The target is a twin-arginine translocation signal domain-containing protein from Halobellus.

Target sequence: MSRNHTPTRSELTRRRLLGAAAAGVSVGVAGCGAALDDAETTATVELSGIPNGLQRYRCTLSQDGEEPITAVDPVLVDGNEFQVVNGGVDSASVVVRAADLSGSVGAAEEPQVVFTVTFGGAVAPADVDLSVGVADDDGGASIPRDRWSVDVSEG

Starting nanobody, numbered sequentially along the chain: QVQLVESGGRLVQTGGSLRLSCAASGDTSGIFTMGWFRQAPGKEREFVAAIDLQFGWQYYADSVAGRFTISRDNAKNTVALQMNSLKPEDTAIYYCAATGRTDPGQRYKYWGQGTQVTVSS

Backbone model:
């Protein structure tokens, strides 16, 4: 099943979070909701390298808070070869899996972005956890966990 | 060194069901994934479904999701494709395919001879 993305819900949620900054001249206060709508957070899941390629993976990306996910985007393996199997959009966490069924992912020594998760608001890096359940290279050997990392940035 | 034999293709009516089977033999120790592709007359071969033999993860083309189910029987080295709610556009030769060991540029190395599925109006 292809990933579904519905940005409308997150935009409405951001507007409700307007803090009353009505002190002083309120010229800039009207932008509180709009500024919060601009505070999306992206968690970028990376591999430091895939010297023996990538056959398949299953990962859980979660957070301690309740900020909803607004997008889950495959990078390294996409299309029918990538699935959200639990959580995802409108949830605080996601379980994804992918398999390079076409053999299009070759060996690479450079860092590779695997997938990204976008949250509808601010999420601190320390609150984001990546659990790697399965990660196999093209020979069927397990890719060490220490090659996986998550970069969390606010957009 | 791996042989794949499909069976079960036949003529069925629109809305009907059909189950295809694929048996793998030979040195199957290096196979990680088995799947199904199809080719209609005059068209490119297209992906239909695949299953991971170790974990049972199933993958489907959008055109068949919800209608087709792939399954495995590791004791018999077989995979099956249950096809429900068949449509005329499902008419094709269906090929079983399997991944090879240690060839990262060519995932599906082994292919069967194909079995014909025809869906009539």

All structures here are modelled, so every effect on binding is a prediction rather than a measurement.

## Mutant 1: W57D

Problem: In the binder's CDR2, W57 packs against target R56, Y57, R58, R97 and V134. How does W57D compare with the starting design, the initial incumbent?

Solution: It is a poorer predicted binder, with no reliable pose. Even with arginines nearby, a small acid apparently cannot replace the broad indole ring. W57 stays.

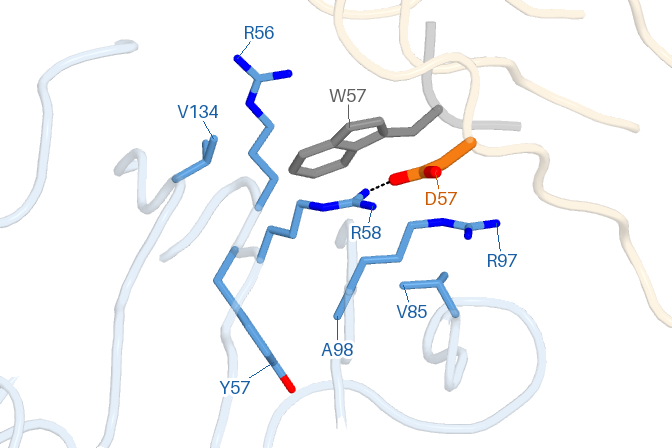
W57D near target R56, R58, R97 and V134, with the old side chain gray, the new one orange and target residues blue. These views use one predicted model apiece and draw its polar contacts as dashes; the discussion ignores those that don't recur across predictions.

## Mutant 2: F55Y/Y59Q/R107E

Problem: In CDR2, F55 touches target R56 and V134, while Y59 covers target E81, Q83, A98, A99 and L101. In CDR3, R107 forms salt bridges with target D100 and D138. What does F55Y/Y59Q/R107E do?

Solution: The mutant is inferior by the score and is dropped. Binder Y55 keeps the same partners. Q59 hydrogen-bonds to target E81 and the L101 and S102 backbone but leaves Q83 and both alanines, and E107 finds no stable contact. Lost aromatic packing and an acid replacing a base near aspartates are plausible causes, though neither is isolated.

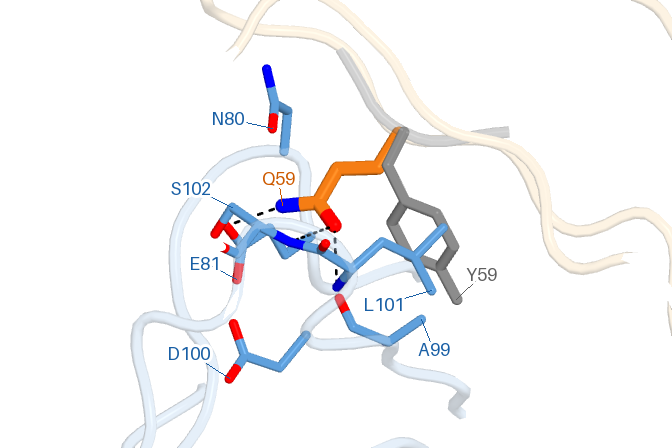
Y59Q near target E81, A99, L101 and S102, with the old binder laid onto the new pose.

## Mutant 3: Q54D

Problem: Q54 in CDR2 hydrogen-bonds to target R56, which also pairs with binder D52. What follows from Q54D?

Solution: The mutant is expected to be a stronger binder and becomes the incumbent. D54 packs against target R56 and forms a salt bridge with it. This charge pairing probably outweighs the loss of a few contacts elsewhere and the approach of binder R101 to the same arginine.

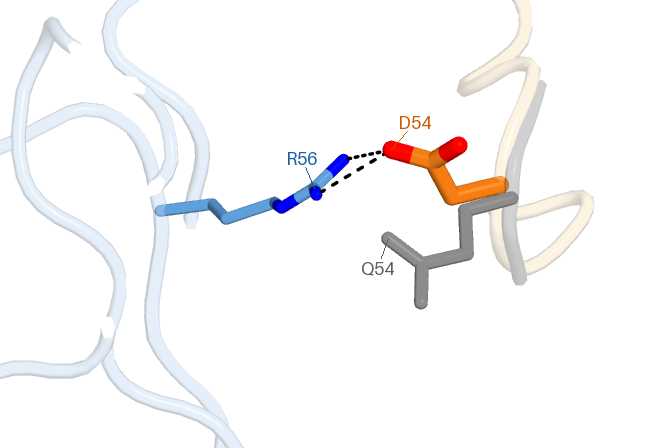
Q54D beside target R56.

## Mutant 4: Q58T

Problem: Q58 in CDR2 makes a backbone hydrogen bond with target Q83. How does Q58T fare?

Solution: The score is about level, so the incumbent stays. T58 makes the same bond, as one might expect of a contact that uses the main chain.

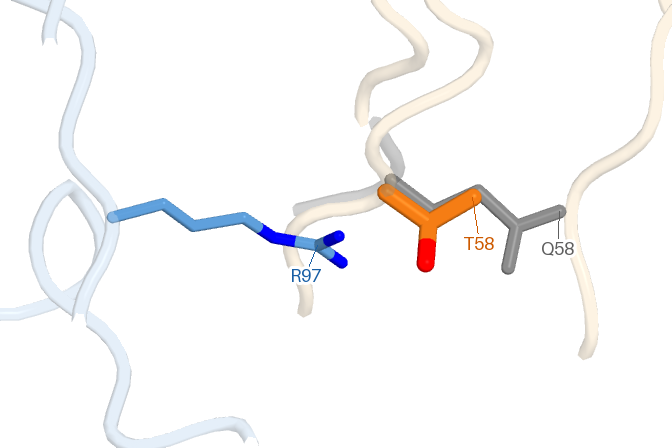
Q58T near target R97.

## Mutant 5: F32P/Q106T

Problem: F32 in CDR1 rests against target Q55, and Q106 in CDR3 has no lasting contact. What is the effect of F32P/Q106T?

Solution: The pair gives a poorer predicted binder and is not kept. P32 still touches target Q55, and T106 remains unengaged. Binder P104 leaves target D138, while binder A50 regains target L101. These small changes do not clearly explain the result or implicate either edit.

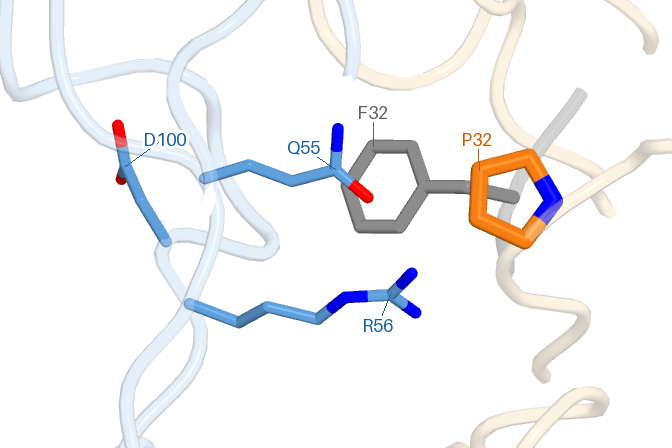
F32P near target Q55, R56 and D100.

## Mutant 6: T33L/F55Y/R107S

Problem: T33 in CDR1 touches target L101, and binder F55 touches target R56 and V134. Binder R107 lies along target D100 through G103, with salt bridges to D100 and D138. How does T33L/F55Y/R107S compare?

Solution: It is superior by the score, and all three edits enter the incumbent. The pose shifts. L33 packs against target A99 and L101, Y55 keeps its partners, and S107 hydrogen-bonds to target Q55 and touches D138. In the framework, F37 reaches target L101 and S102, while F47 trades L101 for E81. Binder W57 leaves target R56 and Y57. Better nonpolar enclosure of L101 may offset the lost salt bridges, but no single edit can take the credit.

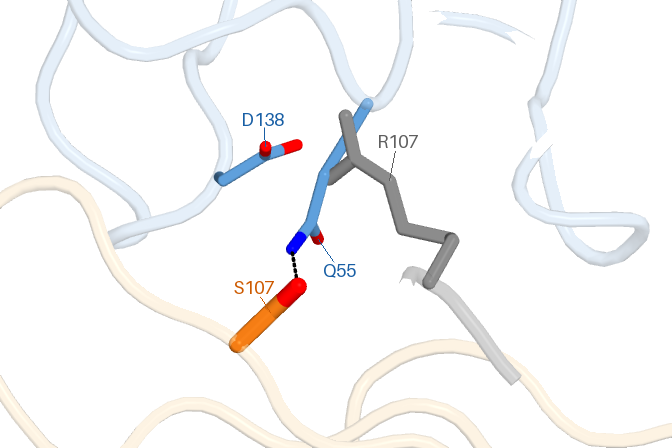
R107S near target Q55 and D138, with the old binder laid onto the new pose.

## Mutant 7: T99R

Problem: T99 in CDR3 only grazes target Q55 and L101. What does T99R change?

Solution: Predicted binding is about the same, and the edit is not adopted. R99 forms salt bridges with target D100 and D138, bonds to the D100 backbone and touches L101 and G103. Meanwhile binder K109 loses its hydrogen bond to the target L101 backbone, so gains and losses may cancel.

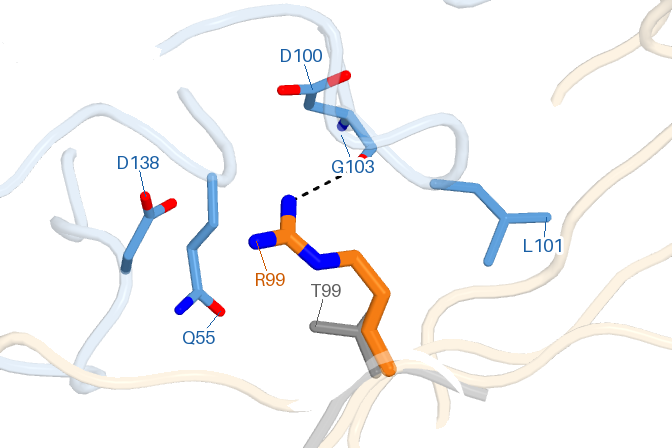
T99R among target Q55, D100, L101, G103 and D138.

## Mutant 8: Y59S

Problem: Binder Y59 now lies across target E81, R97, A98 and A99. What happens with Y59S?

Solution: The mutant is expected to be a much weaker binder and is discarded. The pose moves, and S59 touches only target L101. Binder L33 loses target A99, and binder F37 loses target L101 and S102. Serine keeps a hydroxyl but lacks the ring, which probably helps seat the whole interface.

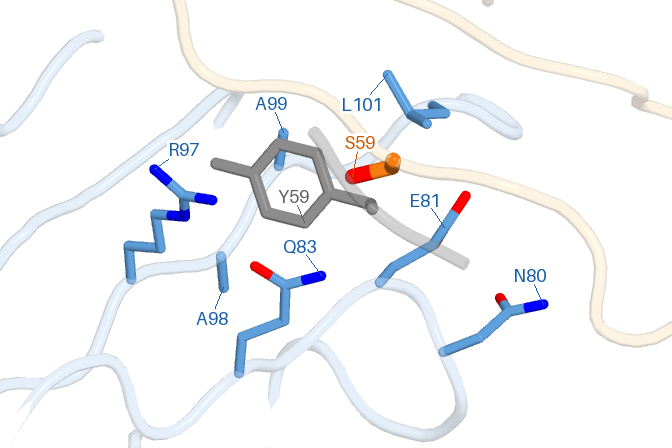
Y59S near target E81, R97, A98, A99 and L101.

## Mutant 9: Y59R

Problem: The target patch under binder Y59 includes both acidic E81 and basic R97. How does Y59R fare there?

Solution: By the score it is far inferior, and no dependable pose emerges. Arginine could in principle pair with E81, but its flexible, charged chain seems a poor substitute for an aromatic ring. Y59 remains.

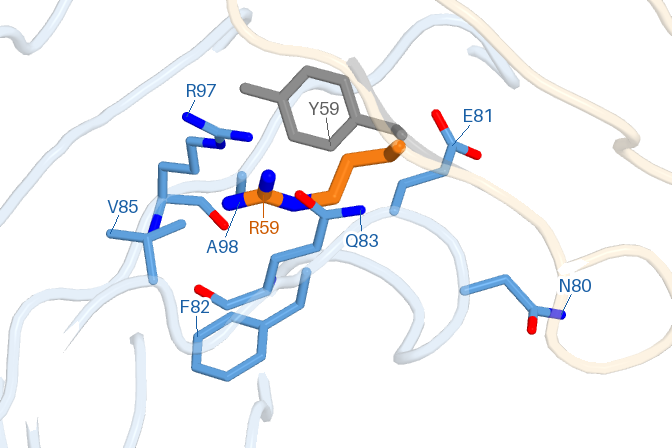
Y59R near target E81, Q83, R97 and A98, with the mutant laid onto the earlier design's pose.

## Mutant 10: Q58T/K109L

Problem: Binder Q58 makes backbone hydrogen bonds with target Q83 and R97. K109 in CDR3 bonds to the backbone of target L101 and S102 and packs against S102. What does Q58T/K109L yield?

Solution: A better predicted binder results, and both edits are carried forward. T58 and L109 only brush their predecessors' partners, so new contacts do not explain the gain. Q58T alone was neutral in an earlier pose, which tentatively points to K109L. Removing a charge beside the hydrophobic target L101 may help.

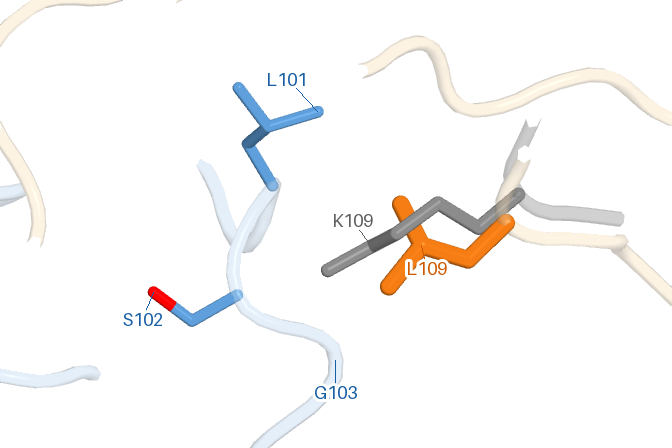
K109L near target L101, S102 and G103.

## Mutant 11: Q106Y

Problem: Binder Q106 makes only glancing contact with target D138 and G139. What comes of Q106Y?

Solution: The mutant is comparable by the score, and Q106 stays. Y106 is just as peripheral, so its ring seems to have little to pack against. Binder D62 loses a backbone bond with target N80 at no evident cost.

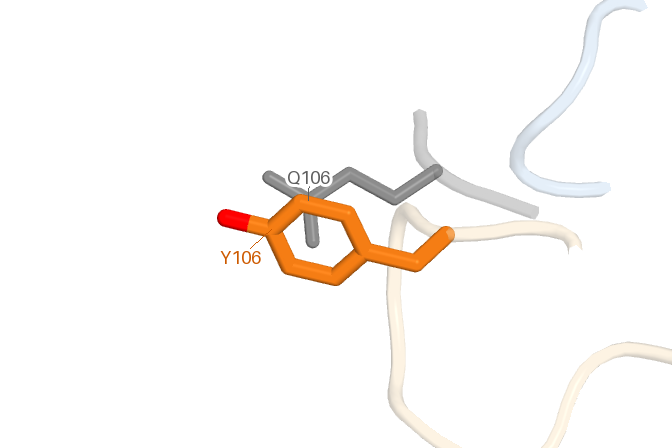
Q106Y, with no target residue close enough to be drawn.

## Mutant 12: Y59D

Problem: In the incumbent, Y59 covers target E81, Q83, R97, A98 and A99. What is the result of Y59D?

Solution: This is a far poorer predicted binder, without a trustworthy pose, and it is set aside. Small polar, basic and acidic replacements have each done much worse than tyrosine, suggesting that the missing ring matters more than any particular charge.

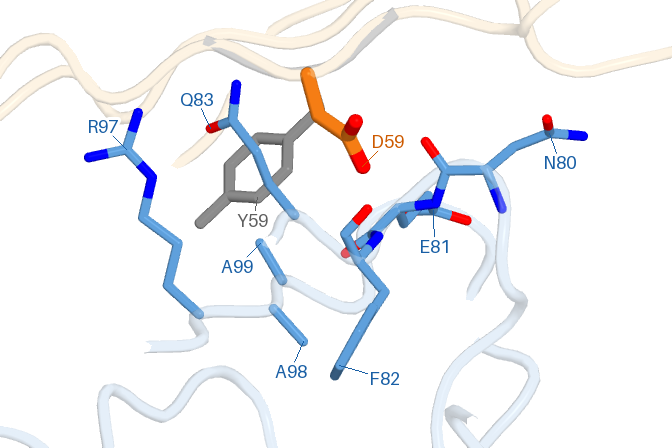
Y59D near target E81, Q83, R97, A98 and A99, with the mutant laid onto the earlier design's pose.

## Mutant 13: T99R

Problem: Binder T99 packs against target L101, and the incumbent now carries T58 and L109. How does T99R perform in this setting?

Solution: Here it is superior by the score and joins the incumbent. R99 packs against target L101 and hydrogen-bonds to the backbone of D100 and L101, while binder R101 gains a bond to target Q55. In mutant 7, arginine's arrival cost K109 its bond to L101. With leucine at 109, R99 may be able to use that backbone without competition.

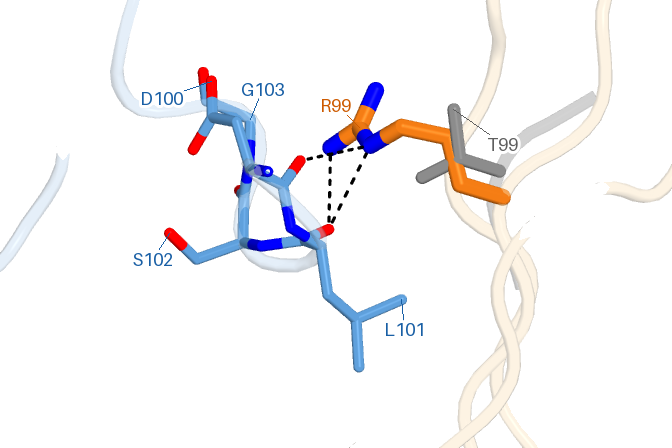
T99R beside target D100, L101, S102 and G103.

## Mutant 14: L109K

Problem: Binder L109 lightly touches target L101 and S102. With R99 in place, what does L109K do?

Solution: The reversion is expected to be a weaker binder, so leucine stays. K109 packs against target S102 and G103. Binder R99 gains a salt bridge to target D100 but loses its bond to the L101 backbone, and binder R101 lets go of target Q55. This single edit supports leucine over lysine, perhaps because two positive side chains interfere along the same target loop.

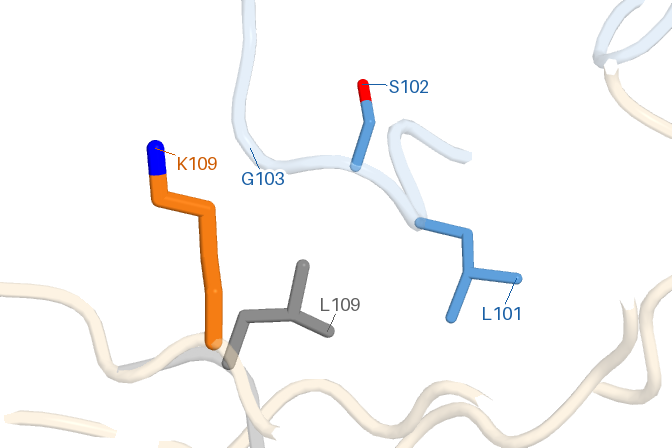
L109K near target L101, S102 and G103.

## Mutant 15: Q106T

Problem: Binder Q106 still skims target D138 and G139. How does Q106T compare on its own?

Solution: Predicted binding is essentially unchanged, and the incumbent is retained. T106 skims the same residues. As with tyrosine, the side chain seems too far out to matter much.

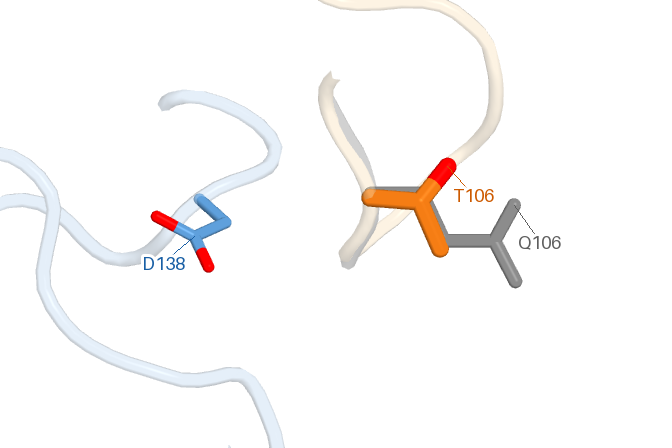
Q106T near target D138.

## Mutant 16: F32P

Problem: Binder F32 packs against target Q55. What does F32P do alone?

Solution: It is roughly equal by the score and is not kept. P32 preserves the contact. Binder R99 trades its bond to the target L101 backbone for salt bridges with D100 and D138, and binder R101 loses target Q55 and G140, so that network is apparently not decisive by itself. Both edits of mutant 5 are neutral separately here, so their earlier cost may reflect the combination or the older pose.

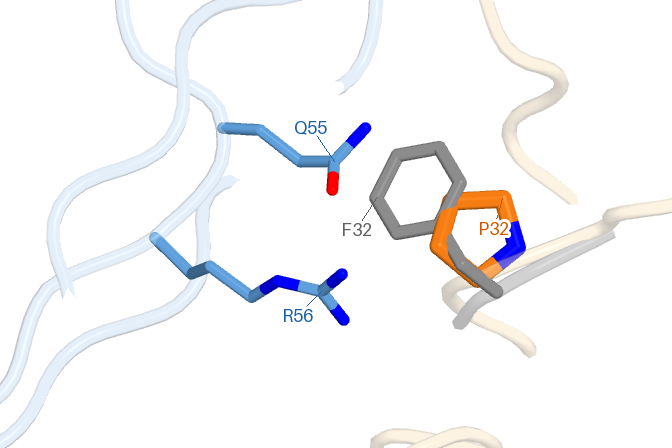
F32P near target Q55 and R56.

## What the target wants

The best design is mutant 13, which carries T33L/Q54D/F55Y/Q58T/T99R/R107S/K109L. It has a confidently modelled interface and is a far better predicted binder than the start.

Final sequence: QVQLVESGGRLVQTGGSLRLSCAASGDTSGIFLMGWFRQAPGKEREFVAAIDLDYGWTYYADSVAGRFTISRDNAKNTVALQMNSLKPEDTAIYYCAARGRTDPGQSYLYWGQGTQVTVSS

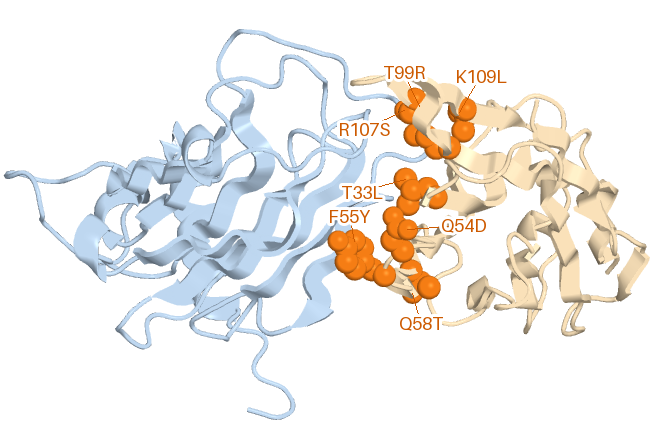
The final complex, with the target pale blue, the binder pale orange and side chains that differ from the start as orange spheres.

The predictions favor two aromatic anchors in CDR2: W57 against target R58, R97 and V134, and Y59 across target E81 to Q83 and R97 to A99. They also favor acid beside target R56, where binder D54 joins D52, with Y55 packing alongside.

Target L101 appears to suit nonpolar neighbors, supplied by binder L33, F37 and A50, though these are not tested individually. The backbone of that target loop suits arginine at binder position 99, which helps when 109 is leucine rather than lysine. Binder positions 32, 58 and 106 tolerate the single edits tried.

The models argue against replacing either anchor with a polar or charged side chain, and against restoring K109 beside R99. Extra salt bridges to target D100 and D138 do not by themselves make a better predicted binder.